A proline, the first of two in a row on a surface loop, sat at the centre of our site on the toxin CcdB from an unclassified Bosea.

The target sequence was: MAQYDVYEHPGERLRAEYPFVIDLQADLLSSFDTRVIVPLRRAELLPAIKRLNPSFTVDGIKVVLVPTEIVAIRRNLLGPPVTSLAKEHFAITAALDLMLTGI

The binder, a nanobody, started as: DVQLVESGGGLVQAGGSLRLSCAASGFTSDIKYLYWGRQAPGKGREWVSFIKLPSGYIAYASSVKGRFTISRDNAKNTLYLQMNNLKPEDTALYYCAKVEKVDGTLRRSWGQGTQVTVSS

Backbone model:
């Protein structure tokens, strides 16, 4: 598993609204039993704030990043990845910076 | 053009066994995961078991651990799932999948699936 890998949301009841999660834990921290994830919410369900909620297409579904719902979960709840959003790292990092610093 | 073809599903009584096969063409050296997933009626897809490559690390979902065994035959390009002590809650469409590195990202591909129905 690597930073920016995308997984199906481990909570079955949440998948209708949040089909995926993205792993944002830095690769140097891969020895931990937990991963820091951010949910990806269906884009039609959230009026997106441009820099805070960048949008992507994963598995044919339009989603937005929801950094304000960042959470740590145990590694063994994540299965195999669906895709990687590493190519979108600038937009993802900018959203996290906005959430944490306001700029 | 389907690259993954599942077989071996069917109707079985609770407590029984089935062995699923996934014939694959076009395996590349950049495959990172081979796995089985399933989808029960009215439910979302869930992973069942995977092999991470190249390490060969194997994991099982808690609901199947101890009952199911994933394996592969590299000479035949075939992934297997041995399912023992089947329960009605194992009833689902079972599909095999691969995750490969393509153009600096990961791409998941999966087959049409094979139906497993476990009667009580």
């Amino acid at each position: 598993m690597a930073q920016y890998d995308v997984y199906e949301h481990p909570g079955e009841r949440l998948r209708a609204e949040y089909p995926f999660v993205i792993d944002l834990q830095a690769d140097l921290l891969s020895s931990f039993d937990t991963r820091v994830i951010v949910p990806l919410r269906r884009a039609e369900l959230l009026p997106a704030i441009k820099r805070l909620n960048p949008s992507f297409t994963v598995d044919g579904i339009k989603v937005v990043l929801v950094p304000t719902e960042i959470v740590a979960i145990r590694r063994n709840l994540l299965g195999p990845p669906v895709t990687s959003l590493a190519k979108e790292h600038f937009a993802i990092t900018a959203a996290l910076d906005l959430m944490l610093t306001g700029i | 053009d389907v690259q993954l073809v599942e077989s071996g599903g069917g109707l079985v009584q609770a407590g029984g066994s089935l062995r699923l096969s996934c014939a694959a063409s076009g395996f590349t050296s950049d495959i990172k995961y081979l796995y089985w997933g399933r989808q029960a009626p009215g439910k979302g897809r869930e992973w069942v078991s995977f092999i991470k490559l190249p390490s060969g690390y194997i994991a099982y979902a808690s609901s199947v651990k101890g009952r199911f065994t994933i394996s592969r035959d590299n000479a035949k390009n075939t992934l297997y799932l041995q399912m023992n002590n089947l329960k009605p809650e194992d009833t689902a469409l079972y599909y095999c999948a691969k995750v490969e590195k393509v153009d600096g990202t990961l791409r998941r591909s999966w087959g049409q699936g094979t139906q497993v129905t476990v009667s009580s």

Every structure and binding outcome here came from prediction, and nothing was measured. Numbering runs sequentially along each chain, without an antibody scheme.

At the start, the binder's Tyr33, Tyr35, Trp47 and Phe50 gathered around that proline, target Pro80, while its CDR3 loop lay along the strand that follows. Each variant was built on the best design so far, the incumbent, and its mutations were kept only if it did better.

The first variant changed aspartate 103 to leucine and threonine 105 to valine, in CDR3. The aspartate's backbone had hydrogen-bonded to target Lys87, and the threonine to the backbone of target Ser84. Edited this way, the binder was predicted to bind less strongly. Neither new residue kept a lasting contact. Valine lacks threonine's hydroxyl, a plausible cost, though the two mutations were not separated.

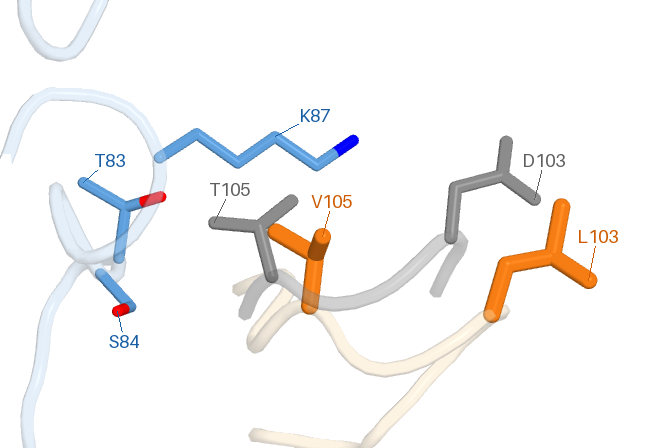
Aspartate 103 to leucine and threonine 105 to valine, with old side chains gray, new ones orange, and target Thr83, Ser84 and Lys87 blue. Only one of the repeated predictions is pictured each time, with dashes for its possible hydrogen bonds; only those that persist from model to model count as bonds in the text.

Next came tyrosine 33 to methionine, in CDR1, with aspartate 103 to glutamate. The tyrosine had rested on target Pro80 and Pro81, and the aspartate had its backbone bond to target Lys87. In this variant, the modelled hold was far weaker. The binder could not be placed reliably. Aromatic rings stack well on proline, so losing one may have mattered.

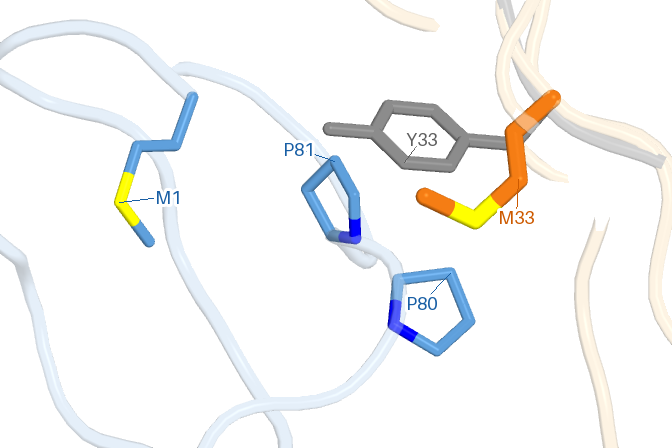
Tyrosine 33 to methionine, overlaid on the incumbent's pose, by target Met1, Pro80 and Pro81.

In CDR2, lysine 52 to aspartate was paired with serine 55 to aspartate. The lysine had only grazed target Met1, and the serine had no regular partner. Introducing the pair raised predicted binding, and this became the incumbent. Both aspartates formed salt bridges with target Arg75, and binder Tyr57 settled against it. Binder Asp52 and Tyr33 also bonded to the backbone of target Met1, although CDR3 lost contacts with target Glu8 and Pro81. Trading positive charge for negative beside an arginine probably explained the gain.

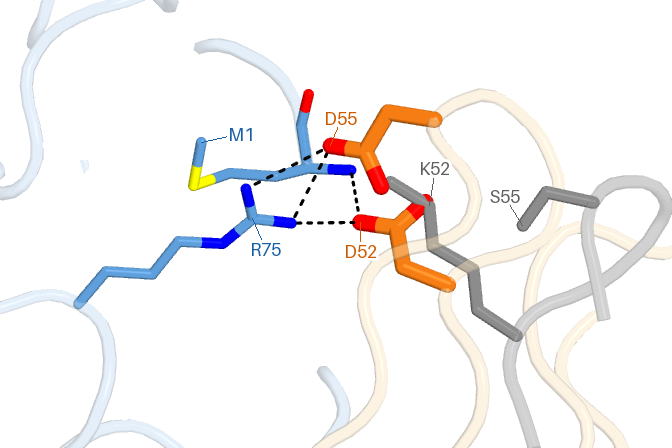
Lysine 52 to aspartate and serine 55 to aspartate, by target Met1 and Arg75.

Then came lysine 32 to tyrosine, at a CDR1 position with no stable target contact. With this mutation, the binder was expected to bind more strongly, and the tyrosine was carried forward. It lay against target Met1, Asp5 and Pro81, hydrogen-bonding to Asp5 and to the backbone of target Met1 and Ala2. A ring tipped with a hydroxyl seemed to suit this partly polar corner, outweighing the loss of CDR3 bonds to target Thr83 and Ser84.

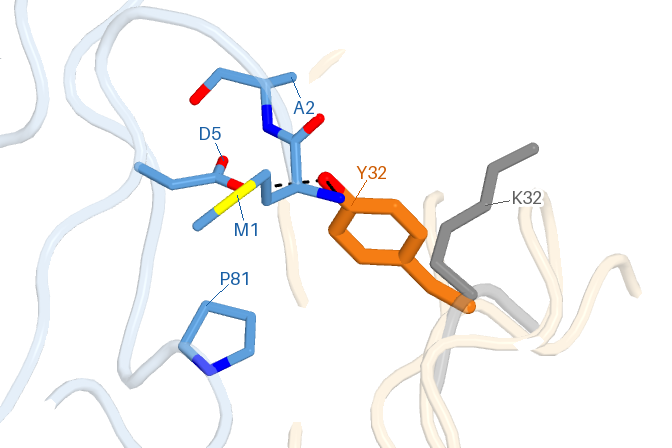
Lysine 32 to tyrosine, among target Met1, Ala2, Asp5 and Pro81.

Glycine 104 to asparagine altered a CDR3 residue that had just brushed target Ser84. In this variant, the computed hold was about the same, so the incumbent stayed. The asparagine reached target Ala86, apparently too peripheral a contact to matter.

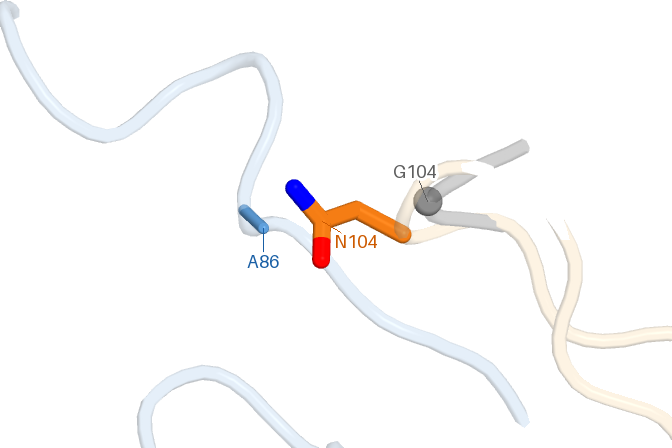
Glycine 104 to asparagine, beside target Ala86.

Tyrosine 32 to leucine came with tyrosine 57 to arginine. The former ring had engaged the target's amino terminus, and the latter, in CDR2, target Arg75. Introducing both lowered predicted binding. The leucine found no steady partner, the new arginine sat close to target Arg75, and binder Asp52 lost its salt bridge and hydrogen bond. Lost packing and charge repulsion could each have contributed.

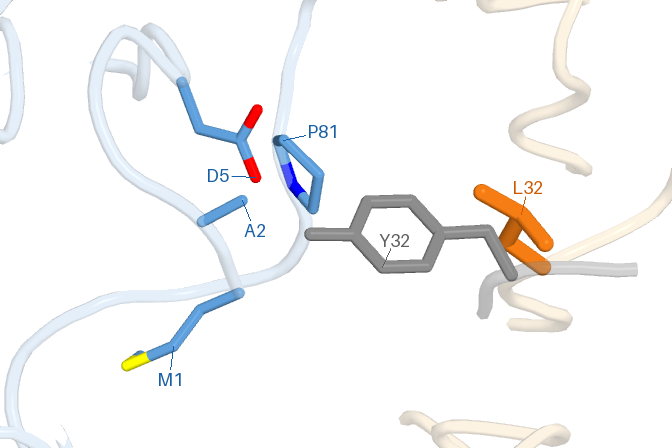
Tyrosine 32 to leucine, among target Met1, Ala2, Asp5 and Pro81.

Arginine 108 to phenylalanine replaced a CDR3 residue that had formed a salt bridge with target Asp59, leaned on target Val82 and bonded to its backbone. So edited, the binder was predicted to bind less strongly. The ring still touched the valine but could supply neither polar interaction, a likely reason for the drop. Binder Tyr32 also slipped off target Pro81.

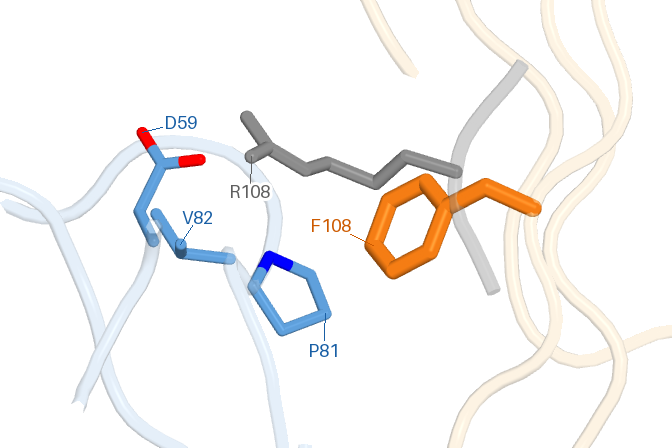
Arginine 108 to phenylalanine, near target Asp59, Pro81 and Val82.

Arginine 108 to tyrosine started from the same contacts with target Asp59 and Val82. In this variant, the modelled hold was far weaker. The tyrosine packed against the valine and bonded to the backbone of target Pro81, but the salt bridge was gone and binder Tyr32 again left that proline. The contacts did not explain why it fared worse than phenylalanine.

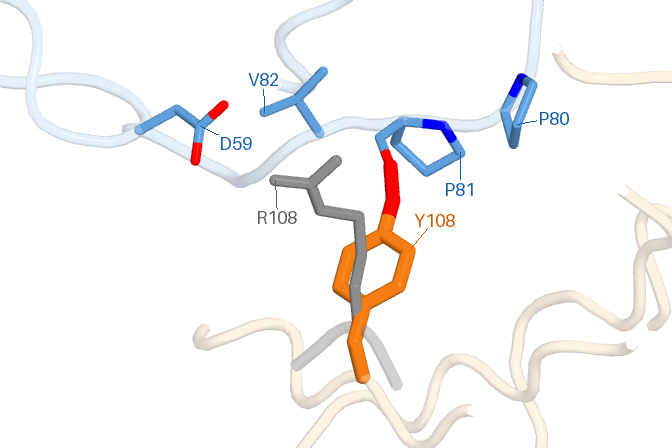
Arginine 108 to tyrosine, near target Asp59, Pro81 and Val82.

Tyrosine 32 to proline exchanged the ring lying against target Met1, Asp5 and Pro81. Introducing it sharply lowered predicted binding. No trustworthy arrangement of the complex emerged. Besides removing the tyrosine's contacts, proline restricts the backbone and may have distorted CDR1.

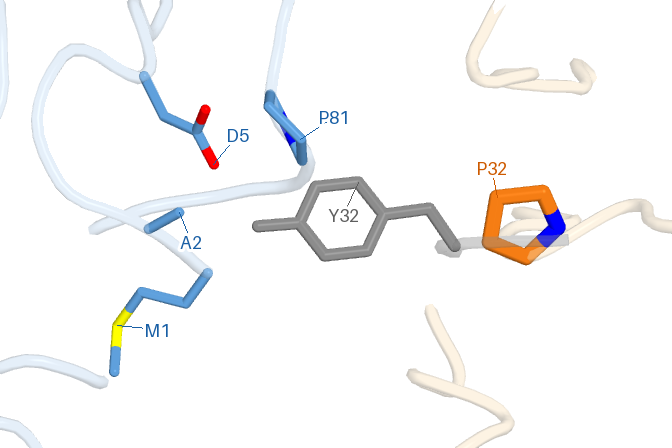
Tyrosine 32 to proline, with target Met1, Ala2, Asp5 and Pro81.

Tyrosine 32 to histidine offered those same target residues a different aromatic ring. With this mutation, the binder was expected to bind far less strongly. The histidine made no lasting contact, and binder Tyr33 stopped packing against target Met1. Aromatic character alone seemed insufficient, perhaps because histidine lacks tyrosine's reach.

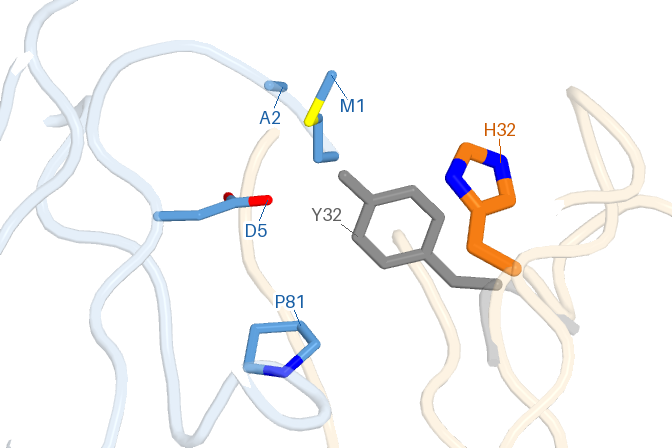
Tyrosine 32 to histidine, with target Met1, Ala2, Asp5 and Pro81.

Next door, tyrosine 33 to lysine changed a residue that had covered target Met1, Pro80 and Pro81 and bonded to the methionine's backbone. In this variant, the computed hold was much weaker. The lysine still touched both prolines and bonded to the backbone of target Leu78 and Gly79, while binder Tyr57 reached target Asn76. However, binder Tyr32 lost its bonds to the target's amino-terminal backbone, suggesting that the original ring had helped position its neighbour.

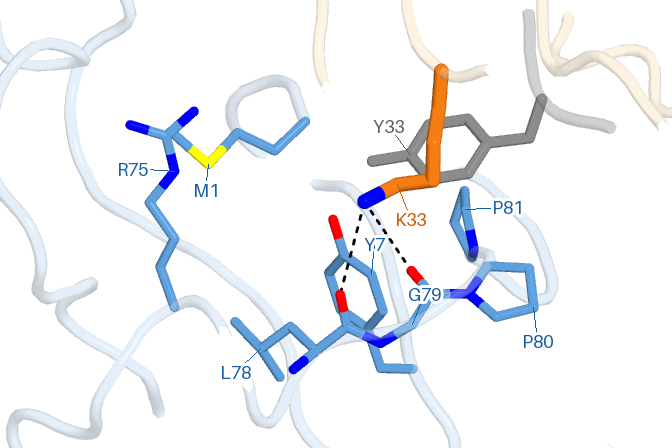
Tyrosine 33 to lysine, by target Met1, Leu78, Gly79, Pro80 and Pro81.

Tyrosine 32 to alanine put a methyl group where the ring had met target Met1, Ala2, Asp5 and Pro81. Introducing it lowered predicted binding. Alanine held none of those contacts, presumably being too short. Why it cost less than histidine was unclear.

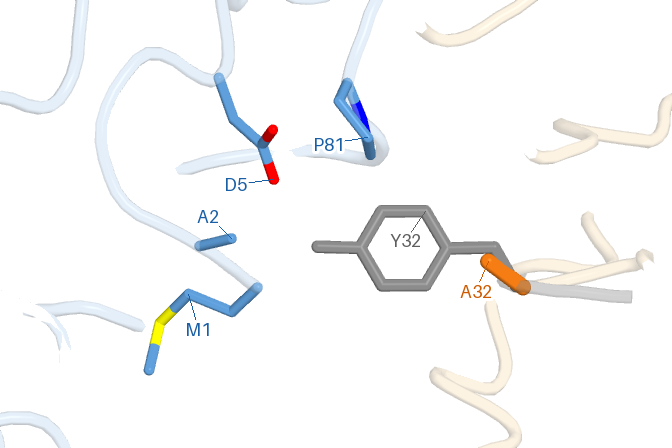
Tyrosine 32 to alanine, with target Met1, Ala2, Asp5 and Pro81.

Tyrosine 32 to methionine was combined with tyrosine 35 to tryptophan, changing the CDR1 residues at the target's amino terminus and on its Pro80, respectively. Edited this way, the binder was predicted to bind about as strongly, and the incumbent stayed. The methionine had no stable contact, the tryptophan lay on the proline, and CDR3 regained bonds to target Thr83 and Ser84. Those bonds or the larger ring may have offset the loss of binder Tyr32.

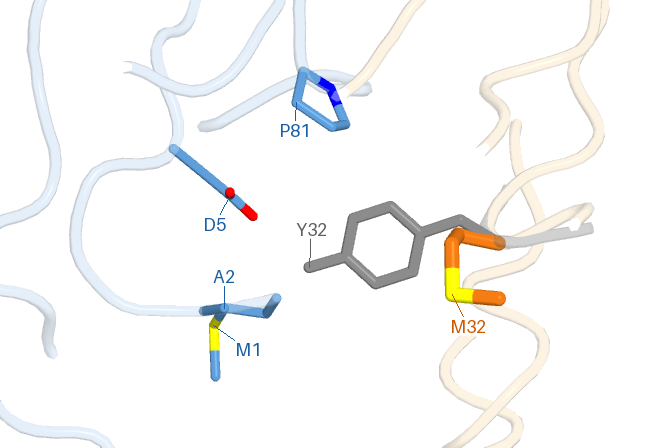
Tyrosine 32 to methionine, with target Met1, Ala2, Asp5 and Pro81.

Tyrosine 35 to phenylalanine took the hydroxyl off a ring resting on target Pro80. In this variant, the modelled hold was essentially unchanged, and the mutation was not kept. The ring stayed on the proline, so the hydroxyl seemed dispensable. Curiously, binder Phe50 left that proline and binder Arg108 lost its polar contacts at no evident cost, so those contacts alone may not explain the arginine's value.

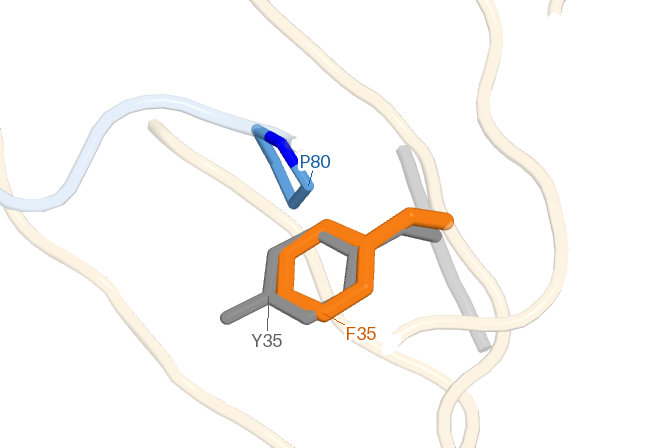
Tyrosine 35 to phenylalanine, beside target Pro80.

Phenylalanine 50 to methionine changed a CDR2 residue lying over target Gly79 and Pro80. Introducing it left predicted binding roughly intact, with no change of incumbent. Methionine covered the same two residues, suggesting that this packing did not require a ring.

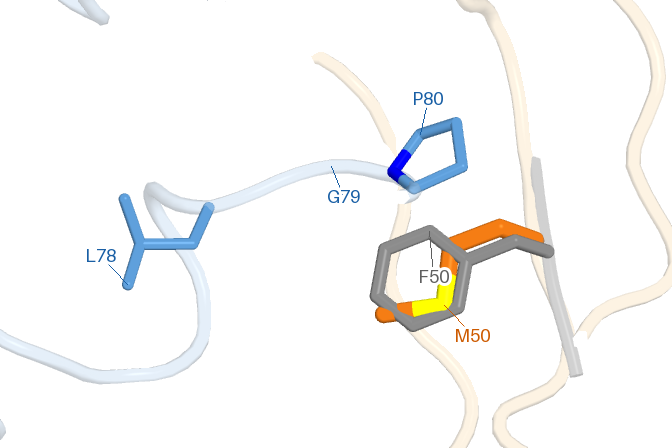
Phenylalanine 50 to methionine, by target Leu78, Gly79 and Pro80.

Tyrosine 33 to phenylalanine came with aspartate 103 to glutamate. The tyrosine had bonded to target Met1 and packed against it and both prolines, while the aspartate now only skimmed target Lys87. With both mutations, the binder was expected to bind less strongly. Phenylalanine kept the packing without the hydrogen bond, and the glutamate's backbone bonded to target Lys87. The missing hydroxyl was a plausible cause, though neither mutation was tried alone.

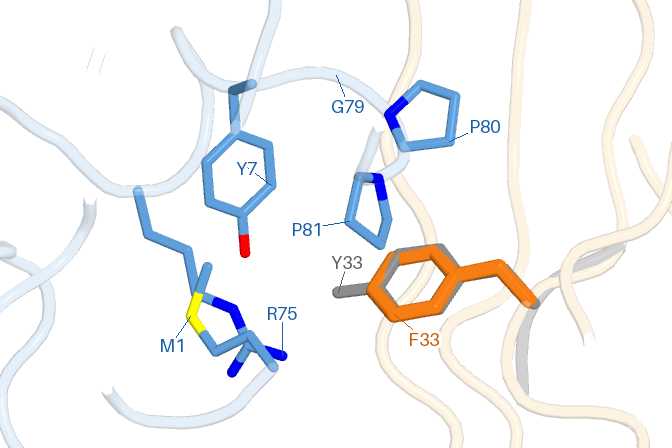
Tyrosine 33 to phenylalanine, by target Met1, Pro80 and Pro81.

Tyrosine 33 to arginine was paired with glycine 104 to leucine, replacing that same ring on the prolines and the glycine near target Ser84. In this variant, the computed hold was far weaker. There was no dependable placement from which to read contacts. A positive charge near target Arg75, or a less flexible CDR3, might have been responsible.

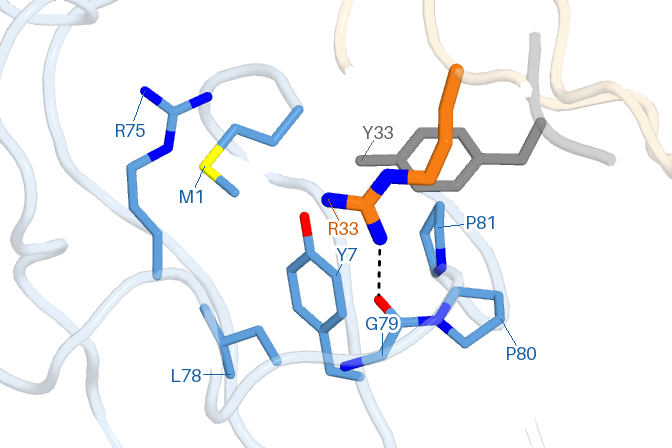
Tyrosine 33 to arginine, with target Met1, Arg75, Pro80 and Pro81.

Phenylalanine 50 to tyrosine put a hydroxyl on the ring covering target Gly79 and Pro80. Introducing it raised predicted binding, and this became the incumbent. The packing remained, and a hydrogen bond formed to the backbone of target Leu78. The gain probably came from adding that bond without disturbing anything else.

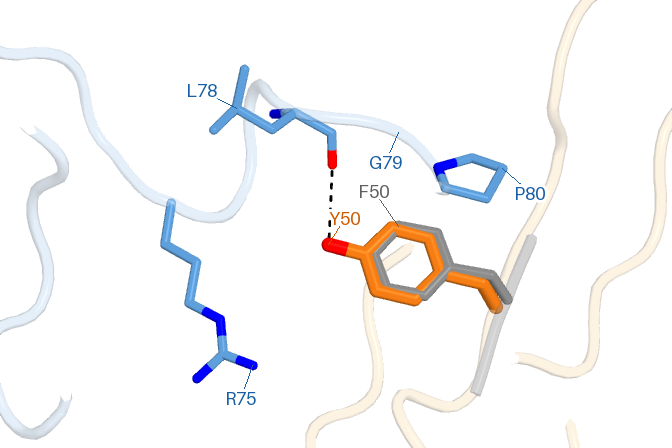
Phenylalanine 50 to tyrosine, by target Leu78, Gly79 and Pro80.

Tyrosine 50 to arginine then changed the residue contacting target Leu78, Gly79 and Pro80. So edited, the binder was predicted to bind less strongly. Arginine kept those contacts and added a bond to the backbone of target Arg75, but brought like charges together. Binder Tyr32, Tyr33 and Asp52 each lost a contact with target Met1. Repulsion and that loosening likely outweighed the extra bond.

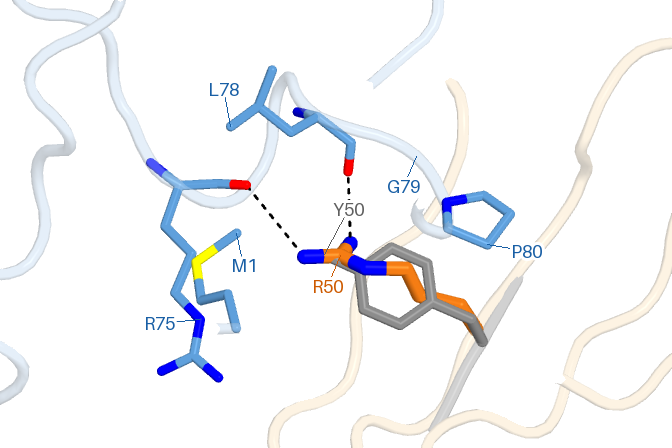
Tyrosine 50 to arginine, by target Met1, Arg75, Leu78, Gly79 and Pro80.

The best design overall carried lysine 32 to tyrosine, phenylalanine 50 to tyrosine, lysine 52 to aspartate and serine 55 to aspartate. It was predicted to bind far better than the start, with a confidently modelled interface.

Its sequence was: DVQLVESGGGLVQAGGSLRLSCAASGFTSDIYYLYWGRQAPGKGREWVSYIDLPDGYIAYASSVKGRFTISRDNAKNTLYLQMNNLKPEDTALYYCAKVEKVDGTLRRSWGQGTQVTVSS

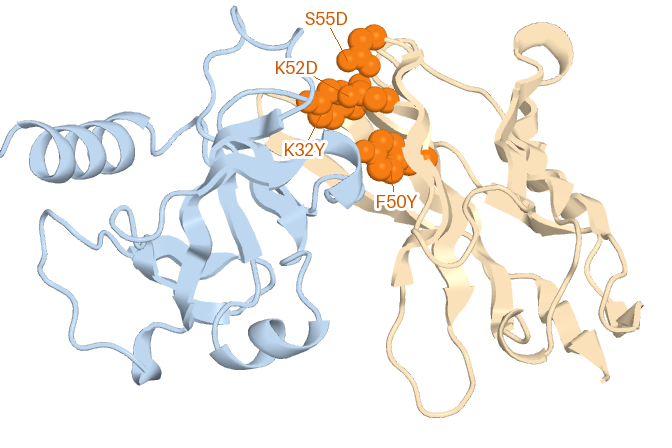
The final complex, with the target pale blue, the binder pale orange, and side chains that differ from the start as orange spheres.

So what did this target want? The predictions favored a largely aromatic cradle around target Pro80 and Pro81, built from binder Tyr33, Tyr35, Trp47 and Tyr50. Binder position 35 accepted other rings, whereas 33 and 50 did best as tyrosines, able to pack and also bond to the target's backbone. Tyrosine was likewise favored at binder position 32, against the target's amino terminus, and only a variant that also carried Trp35 broke even on replacing it.

Around that core, the predictions favored aspartates at binder positions 52 and 55, tried only as a pair, facing target Arg75 with binder Tyr57 alongside. On the other flank they favored arginine over aromatic rings at binder position 108, near target Asp59, while binder Leu106, never varied, lay along the strand. They disfavored positive charge near target Arg75, non-aromatic residues at binder position 33, and making binder positions 103 and 105 hydrophobic together. New hydrogen bonds were no guarantee of better predicted binding when they came at the expense of the contacts around target Met1.